Side-chain edits in a nanobody against dihydroneopterin aldolase

The target is dihydroneopterin aldolase from a Pelagibacteraceae bacterium.

Target sequence: MKFFIEIEELKVDTIIGVFEEERLKPQTILISIKCQLDIDHNQDLDNIENVTSYSDIKNEIIKFVSASQYKTLEKLITDLKKQLDDKFPIQIEKLEINKIEIAKKYNAKKVSVSI

Starting nanobody, numbered sequentially along the chain: EVQLVESGGGLVQAGDSLRLSCTASGRTDDIVAMAWFRQAPGKEREFVSVINVYNGFADYADSVRGRFSISADSAKNTVYLQMNSLKPEDTAVYYCAVGYQFLLDRAGYPEEYDHWGQGTQVTVSS

Structure prediction before any mutation:
């Protein structure tokens, strides 16, 4: 039986970007993920130990990104996808990172990278 | 389950220094933020300081900035608060708190933190 987990615009503070001020102070970015997981229909779905939960995925995203100091969104998202693929039995359909401050700087509605 | 144990409180004179410590045990792998709050008698719990345990970024309440310093030893799951130039108005119960995220504009809100210690008393006499 296949389920989808979707987390939209999860706020995480991290050091991201190449500008000097970006290297010195965390900024908030928004992370969205949609992924599929396949659960054995013989398992008790009401037993939290049998199921990868959206909390587990959320916590790993926060941990990985908060600890990171990437210069580019492209490298951050690439390594984050690998981390999630390695840790969870999920199939990521979309992973997106919005960089809020650069969107404001460009007077743009949104600046993002997705895979 | 996470447990927090504070230590280092006590009675000191104005101008003295104290160093508080807080050690987290249990399921600590997901902790991102460690913070200190304090509560004086008859007052609400107020933010003192926070640190991101992975990258070392720290912030402070204006009332303690320049006098207090927060640091972390993530290998020991321990946060320290070095309190210098103590004043009678620093008298309070100091609480350690941990959170599973670090958002700088939210760090001063107690609801941002998931686990709390029992507190350690700091008393500064004039």
């Amino acid at each position: 039986m296949k389920f989808f987990i979707e987390i939209e615009e999860l706020k995480v503070d991290t050091i991201i970007g190449v500008f000097e001020e970006e290297r010195l102070k965390p900024q908030t970015i928004l992370i969205s993920i949609k992924c599929q997981l396949d659960i054995d229909h013989n398992q008790d779905l009401d037993n939290i130990e049998n199921v990868t939960s959206y909390s587990d995925i959320k916590n790993e995203i926060i941990k990985f990104v908060s600890a990171s100091q990437y210069k580019t969104l492209e490298k951050l998202i690439t390594d984050l996808k690998k981390q999630l693929d390695d840790k969870f039995p999920i199939q990521i359909e979309k992973l997106e990172i919005n960089k809020i401050e650069i969107a404001k700087k460009y007077n743009a509605k949104k600046v993002s990278v997705s895979i | 389950e996470v447990q927090l144990v504070e230590s280092g409180g006590g009675l000191v004179q104005a101008g003295d220094s104290l160093r508080l410590s807080c050690t987290a045990s249990g399921r600590t792998d997901d902790i991102v933020a460690m913070a200190w709050f304090r509560q004086a008698p008859g007052k609400e719990r107020e933010f003192v300081s926070v640190i991101n345990v992975y990258n070392g970024f720290a912030d402070y309440a204006d009332s303690v900035r320049g006098r207090f310093s927060i640091s972390a030893d993530s290998a020991k799951n321990t946060v320290y608060l070095q309190m210098n130039s103590l004043k009678p108005e620093d008298t309070a119960v100091y609480y350690c708190a941990v959170g599973y995220q670090f958002l700088l504009d939210r760090a001063g809100y107690p609801e941002e933190y998931d686990h709390w210690g029992q507190g350690t008393q700091v008393t500064v006499s004039s």

Every structure and binding outcome here is a computed prediction, and nothing has been measured.

The first mutant is D29N+Y54R+Y100G. In the starting binder, Asp29 makes a backbone hydrogen bond with the target's Lys63, Tyr54 rests against Lys63 and Ala67, and Tyr100 grazes Ile62. This variant is predicted to bind worse, and the starting sequence remains the working design. No reliable complex emerges. Arginine beside a lysine could be repulsive, and glycine could loosen CDR3, but the effects cannot be separated.

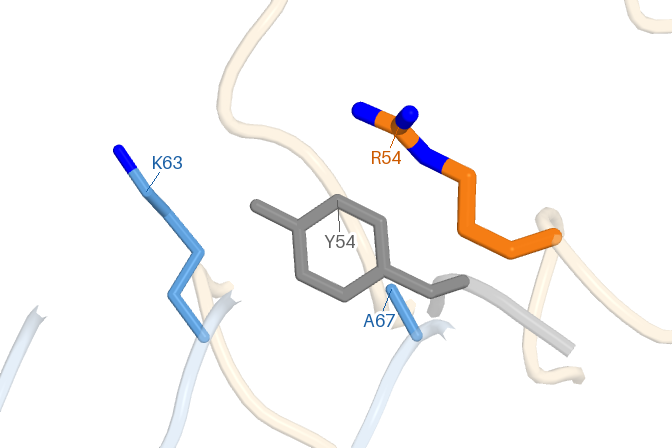
Y54R beside the target's Lys63 and Ala67, with old side chains in gray, new ones in orange and target residues in blue. These views use one predicted model apiece and draw its polar contacts as dashes; only those that persist from model to model count as bonds in the text.

In L103I+D114A, the original Leu103 lies along the target's strand at Lys11, Val12 and Asp13, while Asp114 has no consistent partner on the target. These edits yield a looser predicted binder and are dropped. The mutant's placement is uncertain. Isoleucine branches nearer the backbone and may fit less well, or Asp114 may help shape the loop.

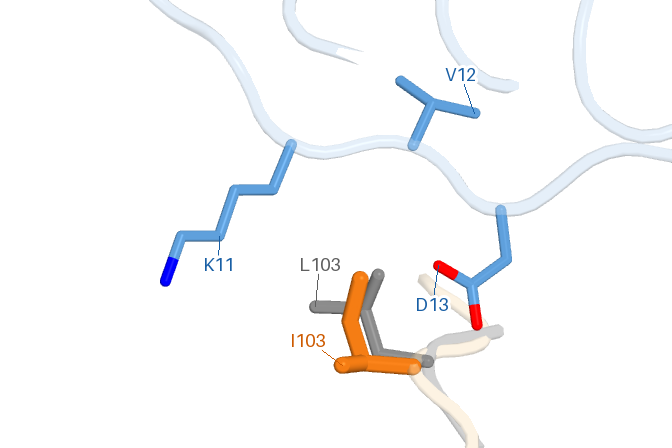
L103I with the target's Lys11, Val12 and Asp13.

F57I+L103N changes that same leucine along with Phe57, which leans on the target's Lys25 and Pro26. The pair probably leaves the binder holding less tightly, by prediction, and is discarded. Again no dependable binding mode appears. Both edits shrink a side chain, so lost packing is a plausible cause.

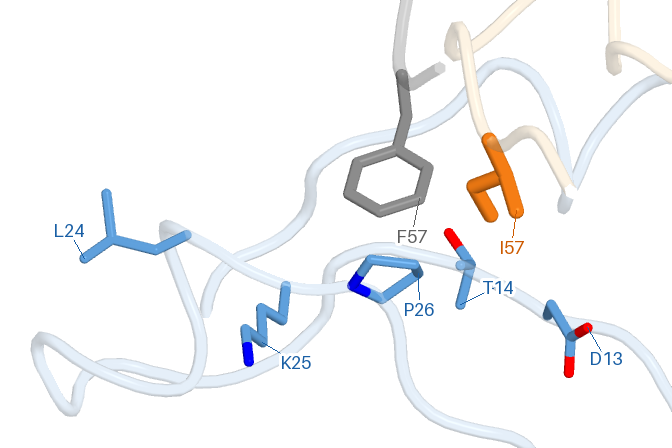
F57I near the target's Asp13, Thr14, Leu24, Lys25 and Pro26.

V32I+Y100F alters Val32, which brushes the target's helix at Ile62 and Ser66, and Tyr100, at the edge of Ile62. The mutant is computed to be affinity-enhancing and becomes the working design. Ile32 sits against Ile62, Lys63 and Ser66, Phe100 stays peripheral, and the binder's Asn55 now meets the target's Gln69. Isoleucine's extra carbon may close a gap, though this pair alone cannot assign the credit.

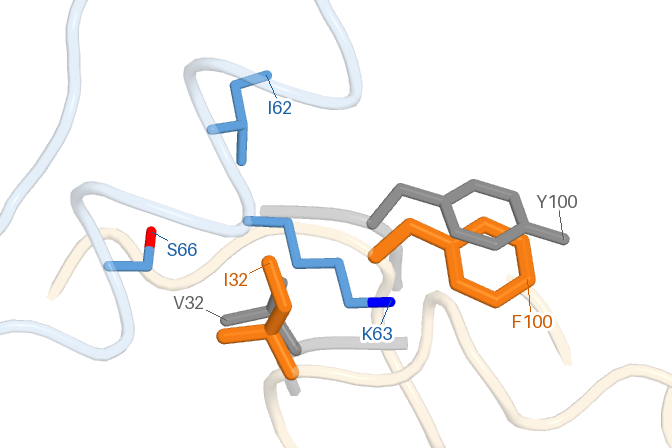
V32I and Y100F with the target's Ile62, Lys63 and Ser66.

Next comes N52Q+N55L+L103H. Asn52 hydrogen-bonds to the backbone of the target's Ser66, Asn55 touches Gln69, and Leu103 covers Lys11 through Asp13. Predicted binding goes up sharply, and all three edits enter the working design. Gln52 and Leu55 keep their predecessors' partners, while His103 packs against Lys11 alone. The binder's Asp30 now meets Asn59, Tyr54 engages Lys63, and Phe57 trades Lys25 for Ile15, while Asp29 loses its hydrogen bond. Such scattered changes suggest that the whole binder settles slightly differently.

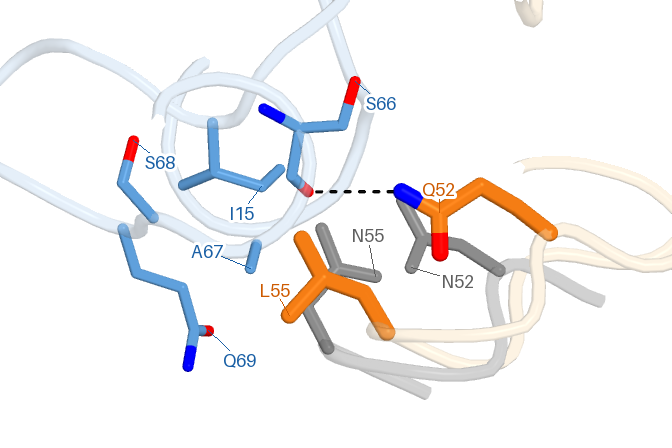
N55L and N52Q among the target's Ile15, Ser66, Ala67, Ser68 and Gln69.

D30S shortens the binder residue that rests on the target's Asn59. The prediction reads as no real difference in affinity, and the working design keeps Asp30. Serine makes only glancing contact with Asn59, so neither that packing nor the negative charge seems essential.

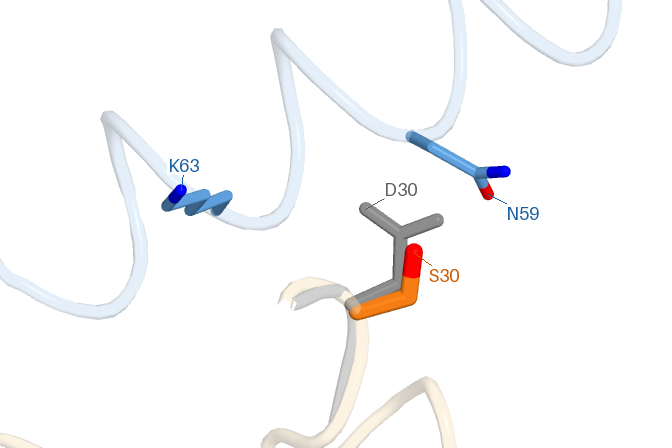
D30S with the target's Asn59 and Lys63.

D29Y+F57L replaces Asp29, now only skimming the target's Lys63, and Phe57, seated against Ile15 and Pro26. The variant is predicted to bind far worse and is set aside. It cannot be placed with confidence. Aromatic rings often pack well against proline, and both mutants lacking Phe57 fare poorly, but each carries another edit, and a bulky Tyr29 could be disruptive by itself.

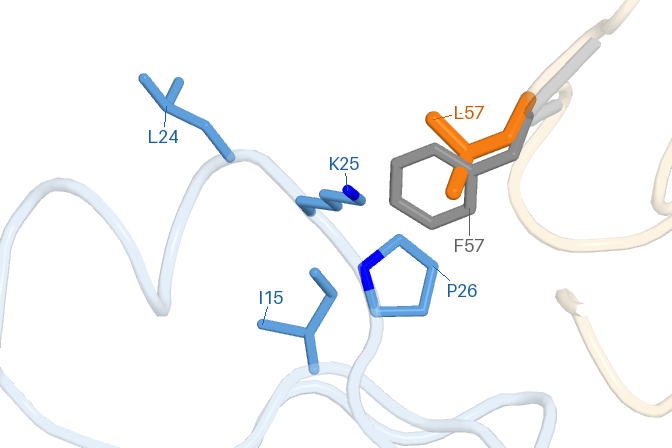
F57L, laid onto the earlier design's pose, with the target's Ile15, Leu24, Lys25 and Pro26.

D30A+Y54L+L55N changes the binder residues that touch the target's Asn59, the Lys63 and Ala67 pair, and Gln69, respectively. Applied to the working design, it yields a much looser predicted binder and is not kept. Ala30 has no stable contact, Leu54 reaches only Ala67, and Asn55 just brushes Ser66 and Gln69. The binder's Phe57 slips from Ile15 back to Lys25. Thinner packing across CDR2 is a likely contributor.

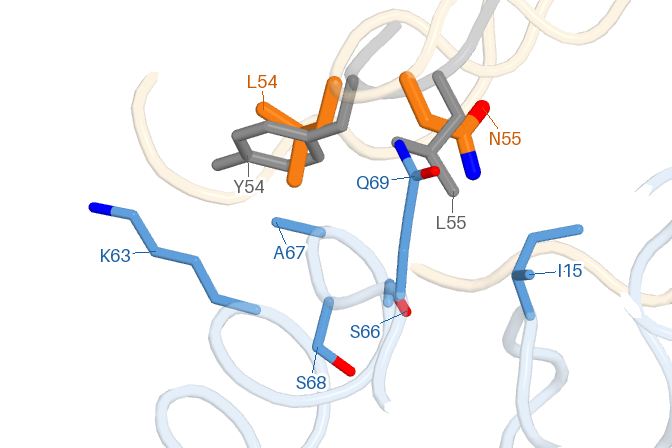
L55N and Y54L with the target's Ile15, Lys63 and Ser66 through Gln69.

F102W enlarges a CDR3 ring that only just reaches the target's Asp13. In the prediction, this leaves the binder holding more tightly, and Trp102 joins the working design. The indole lies against both Asp13 and Pro26, and the neighboring His103 also gains contact with Asp13. The broader ring appears to span a stretch of surface that phenylalanine leaves uncovered.

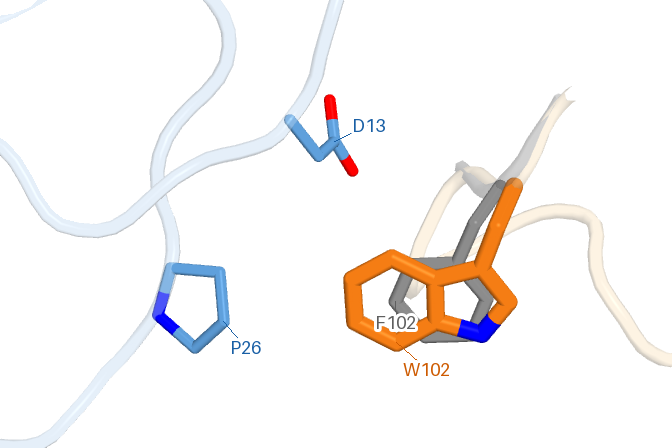
F102W with the target's Asp13 and Pro26.

H103L restores leucine in place of a histidine that now touches the target's Lys11 and Asp13 and hydrogen-bonds to the latter. The edit is computed to be affinity-reducing, so His103 stays. Leucine covers Lys11, Val12 and Asp13, and the binder's Gln101 gains contact with Ile62 and a hydrogen bond to the Lys11 backbone. These additions apparently fail to make up for histidine's bond to Asp13, which a hydrocarbon side chain cannot supply.

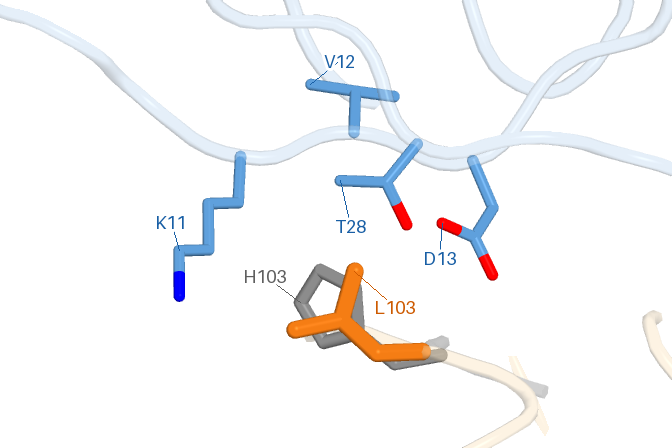
H103L with the target's Lys11, Val12, Asp13 and Thr28.

Q52N removes one methylene from the side chain that hydrogen-bonds to the backbone of the target's Ser66. Predicted binding falls steeply, and Gln52 is retained. Asparagine still makes the bond, but the binder's Asp30 loses Asn59, Ile32 loses Ile62, and Tyr54 loses Lys63. The shorter amide may satisfy its partner only by shifting the binder, at the expense of packing along the helix.

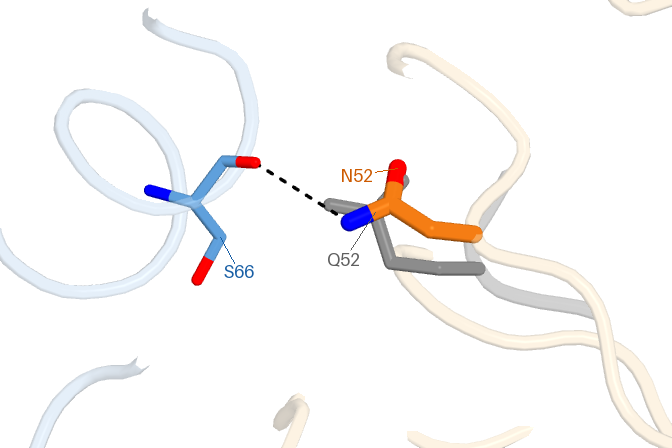
Q52N with the target's Ser66.

I32V+L55N+H103L reverses three earlier edits. Ile32 touches the target's Ile62, Lys63 and Ser66, Leu55 touches Gln69, and His103 engages Lys11 and Asp13. The computed result points to a large loss in affinity, and the working design stands. No trustworthy pose is found. H103L is unfavorable alone, and the other two reversals may add to its cost.

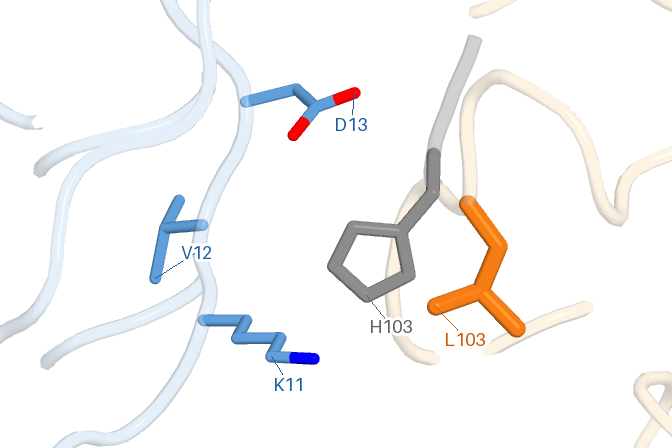
H103L, laid onto the earlier design's pose, with the target's Lys11, Val12 and Asp13.

L55N by itself puts an amide in place of the leucine resting on the target's Gln69. This variant is predicted to bind far worse, and Leu55 stays. Its pose is too uncertain to interpret. Although glutamine has a polar tip, its methylenes offer a nonpolar surface, which leucine may cover better than the similarly sized asparagine. This edit could explain much of the loss in both combinations that include it.

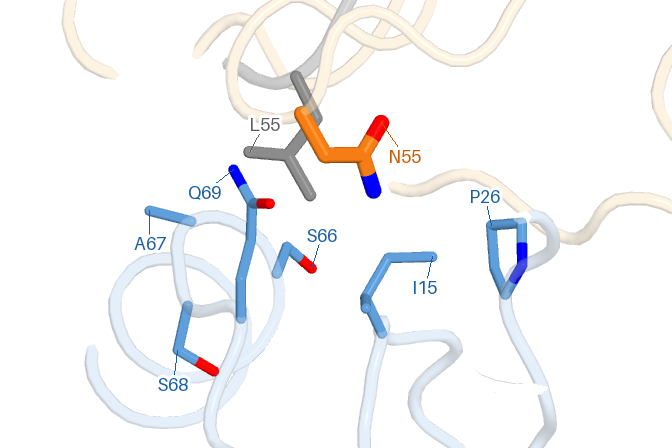
L55N with the target's Ile15, Pro26 and Ser66 through Gln69.

Y54Q+F100Y replaces Tyr54, lying over the target's Lys63 and Ala67, and adds a hydroxyl to Phe100, which grazes Ile62. Together the edits give a much weaker predicted binder, and neither is adopted. Gln54 touches Ser66 and Ala67 and hydrogen-bonds to Ser66 and the Lys63 backbone, while Tyr100 remains marginal. The binder's Leu55 gains Ala67, and Asp30 leaves Asn59 for a salt bridge with Lys63. The new polar contacts may be too exposed to water to repay the lost packing.

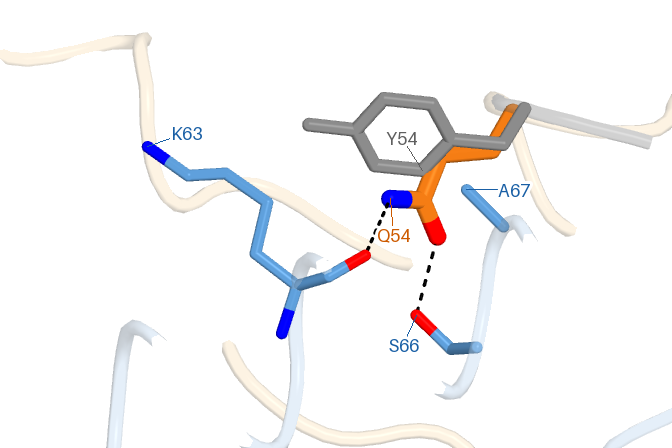
Y54Q with the target's Lys63, Ser66 and Ala67.

Y54Q alone removes the same ring from the target's Lys63 and Ala67. The binder is expected to hold less tightly, so Tyr54 remains. Glutamine makes the same hydrogen bonds and Leu55 again reaches Ala67, but Ile32 loses the target's Ser66 and His103 no longer packs against Asp13. A flat ring across the lysine's hydrocarbon stem seems worth more here than extra hydrogen bonds.

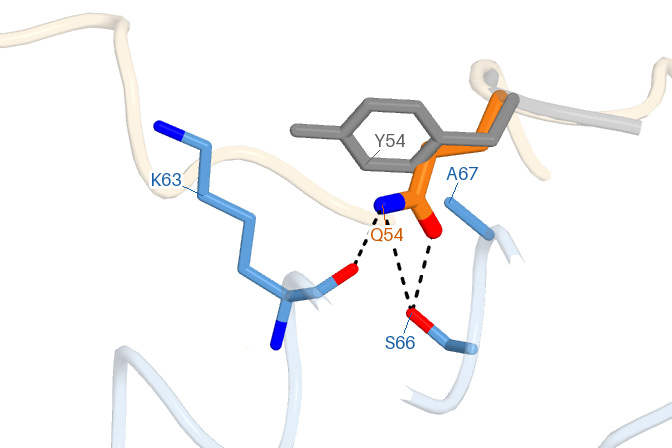
Y54Q as a single edit, beside the target's Lys63, Ser66 and Ala67.

I32V+Y54Q+Q101F changes the binder's Ile32 and Tyr54, both seated on the helix around the target's Lys63, and Gln101, which skims Ile62. The combination is computed to lower affinity and is left behind. Val32 loses Ser66, Gln54 touches only Ala67, and Phe101 stays marginal. Asp29 and Asp30 form polar links to Lys63 and Gln52 gains a bond to Ser66, but Asp30 leaves Asn59, Trp102 leaves Pro26, and His103 loses its bond to Asp13. Y54Q may be enough to account for the decline.

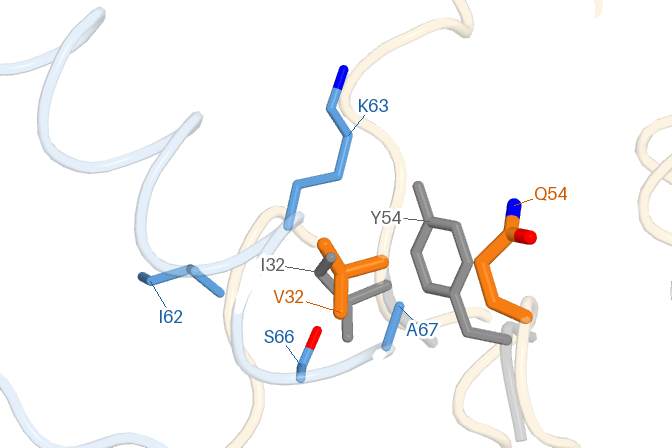
I32V and Y54Q with the target's Ile62, Lys63, Ser66 and Ala67.

F100Y alone returns the hydroxyl to the ring at the fringe of the target's Ile62. Predicted binding stays about level, and the working design keeps Phe100. Tyrosine makes the same faint contact. This suggests that V32I supplied the earlier gain from V32I+Y100F, although the background has since changed. The contacts do not clearly explain why F100Y deepens the loss when paired with Y54Q.

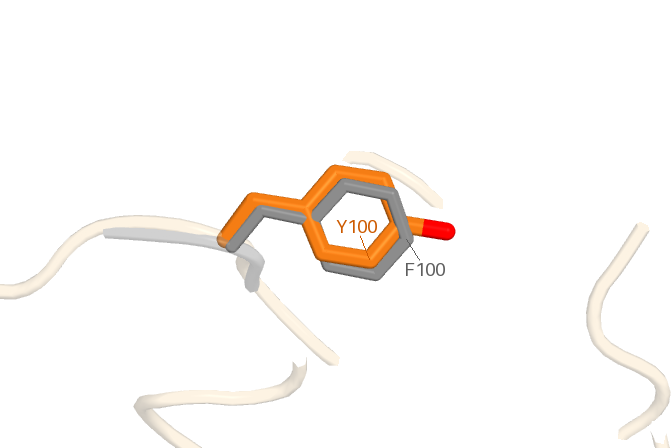
F100Y, with no target residue close enough to be drawn.

The best design overall carries V32I+N52Q+N55L+Y100F+F102W+L103H. It is predicted to bind far better than the starting nanobody, with a moderately confident interface.

Final sequence: EVQLVESGGGLVQAGDSLRLSCTASGRTDDIIAMAWFRQAPGKEREFVSVIQVYLGFADYADSVRGRFSISADSAKNTVYLQMNSLKPEDTAVYYCAVGFQWHLDRAGYPEEYDHWGQGTQVTVSS

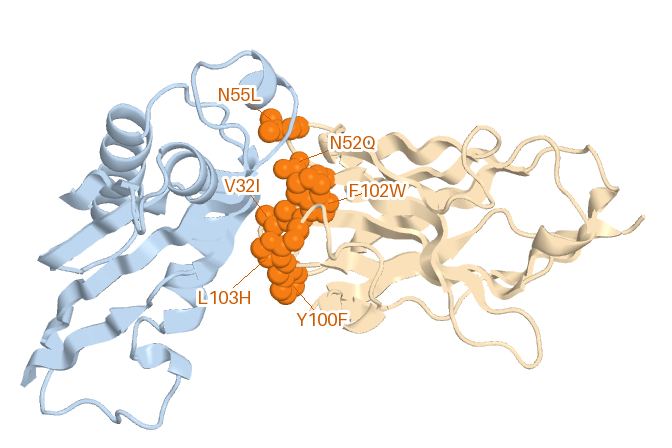
The final complex, with the target in pale blue, the binder in pale orange and side chains that differ from the start as orange spheres.

The predictions favor a binder that grips two neighboring regions of this target. Along the helix and following loop, from Ile62 to Gln69, they favor glutamine at binder position 52 to reach the Ser66 backbone, tyrosine at 54 over Lys63 and Ala67, and leucine at 55 against Gln69. Isoleucine at 32 is probably helpful too, though never tested alone. On the strand and loop around the target's Asp13 and Pro26, they favor the broad ring of tryptophan at 102 and a histidine at 103 that can both pack and hydrogen-bond. Phe57, against Ile15 and Pro26, appears worth keeping on the evidence of combined edits. The binder's Leu104, never varied, adds a backbone hydrogen bond to Asp13 and contact with Lys25.

Binder position 30 tolerates serine, and position 100 accepts either phenylalanine or tyrosine in the final design. The predictions disfavor shortening Gln52, putting polar amides at 54 or 55, and returning 103 to leucine. Added hydrogen bonds or salt bridges do not rescue the mutants that give up Tyr54, so a new polar contact is best weighed against the packing it displaces.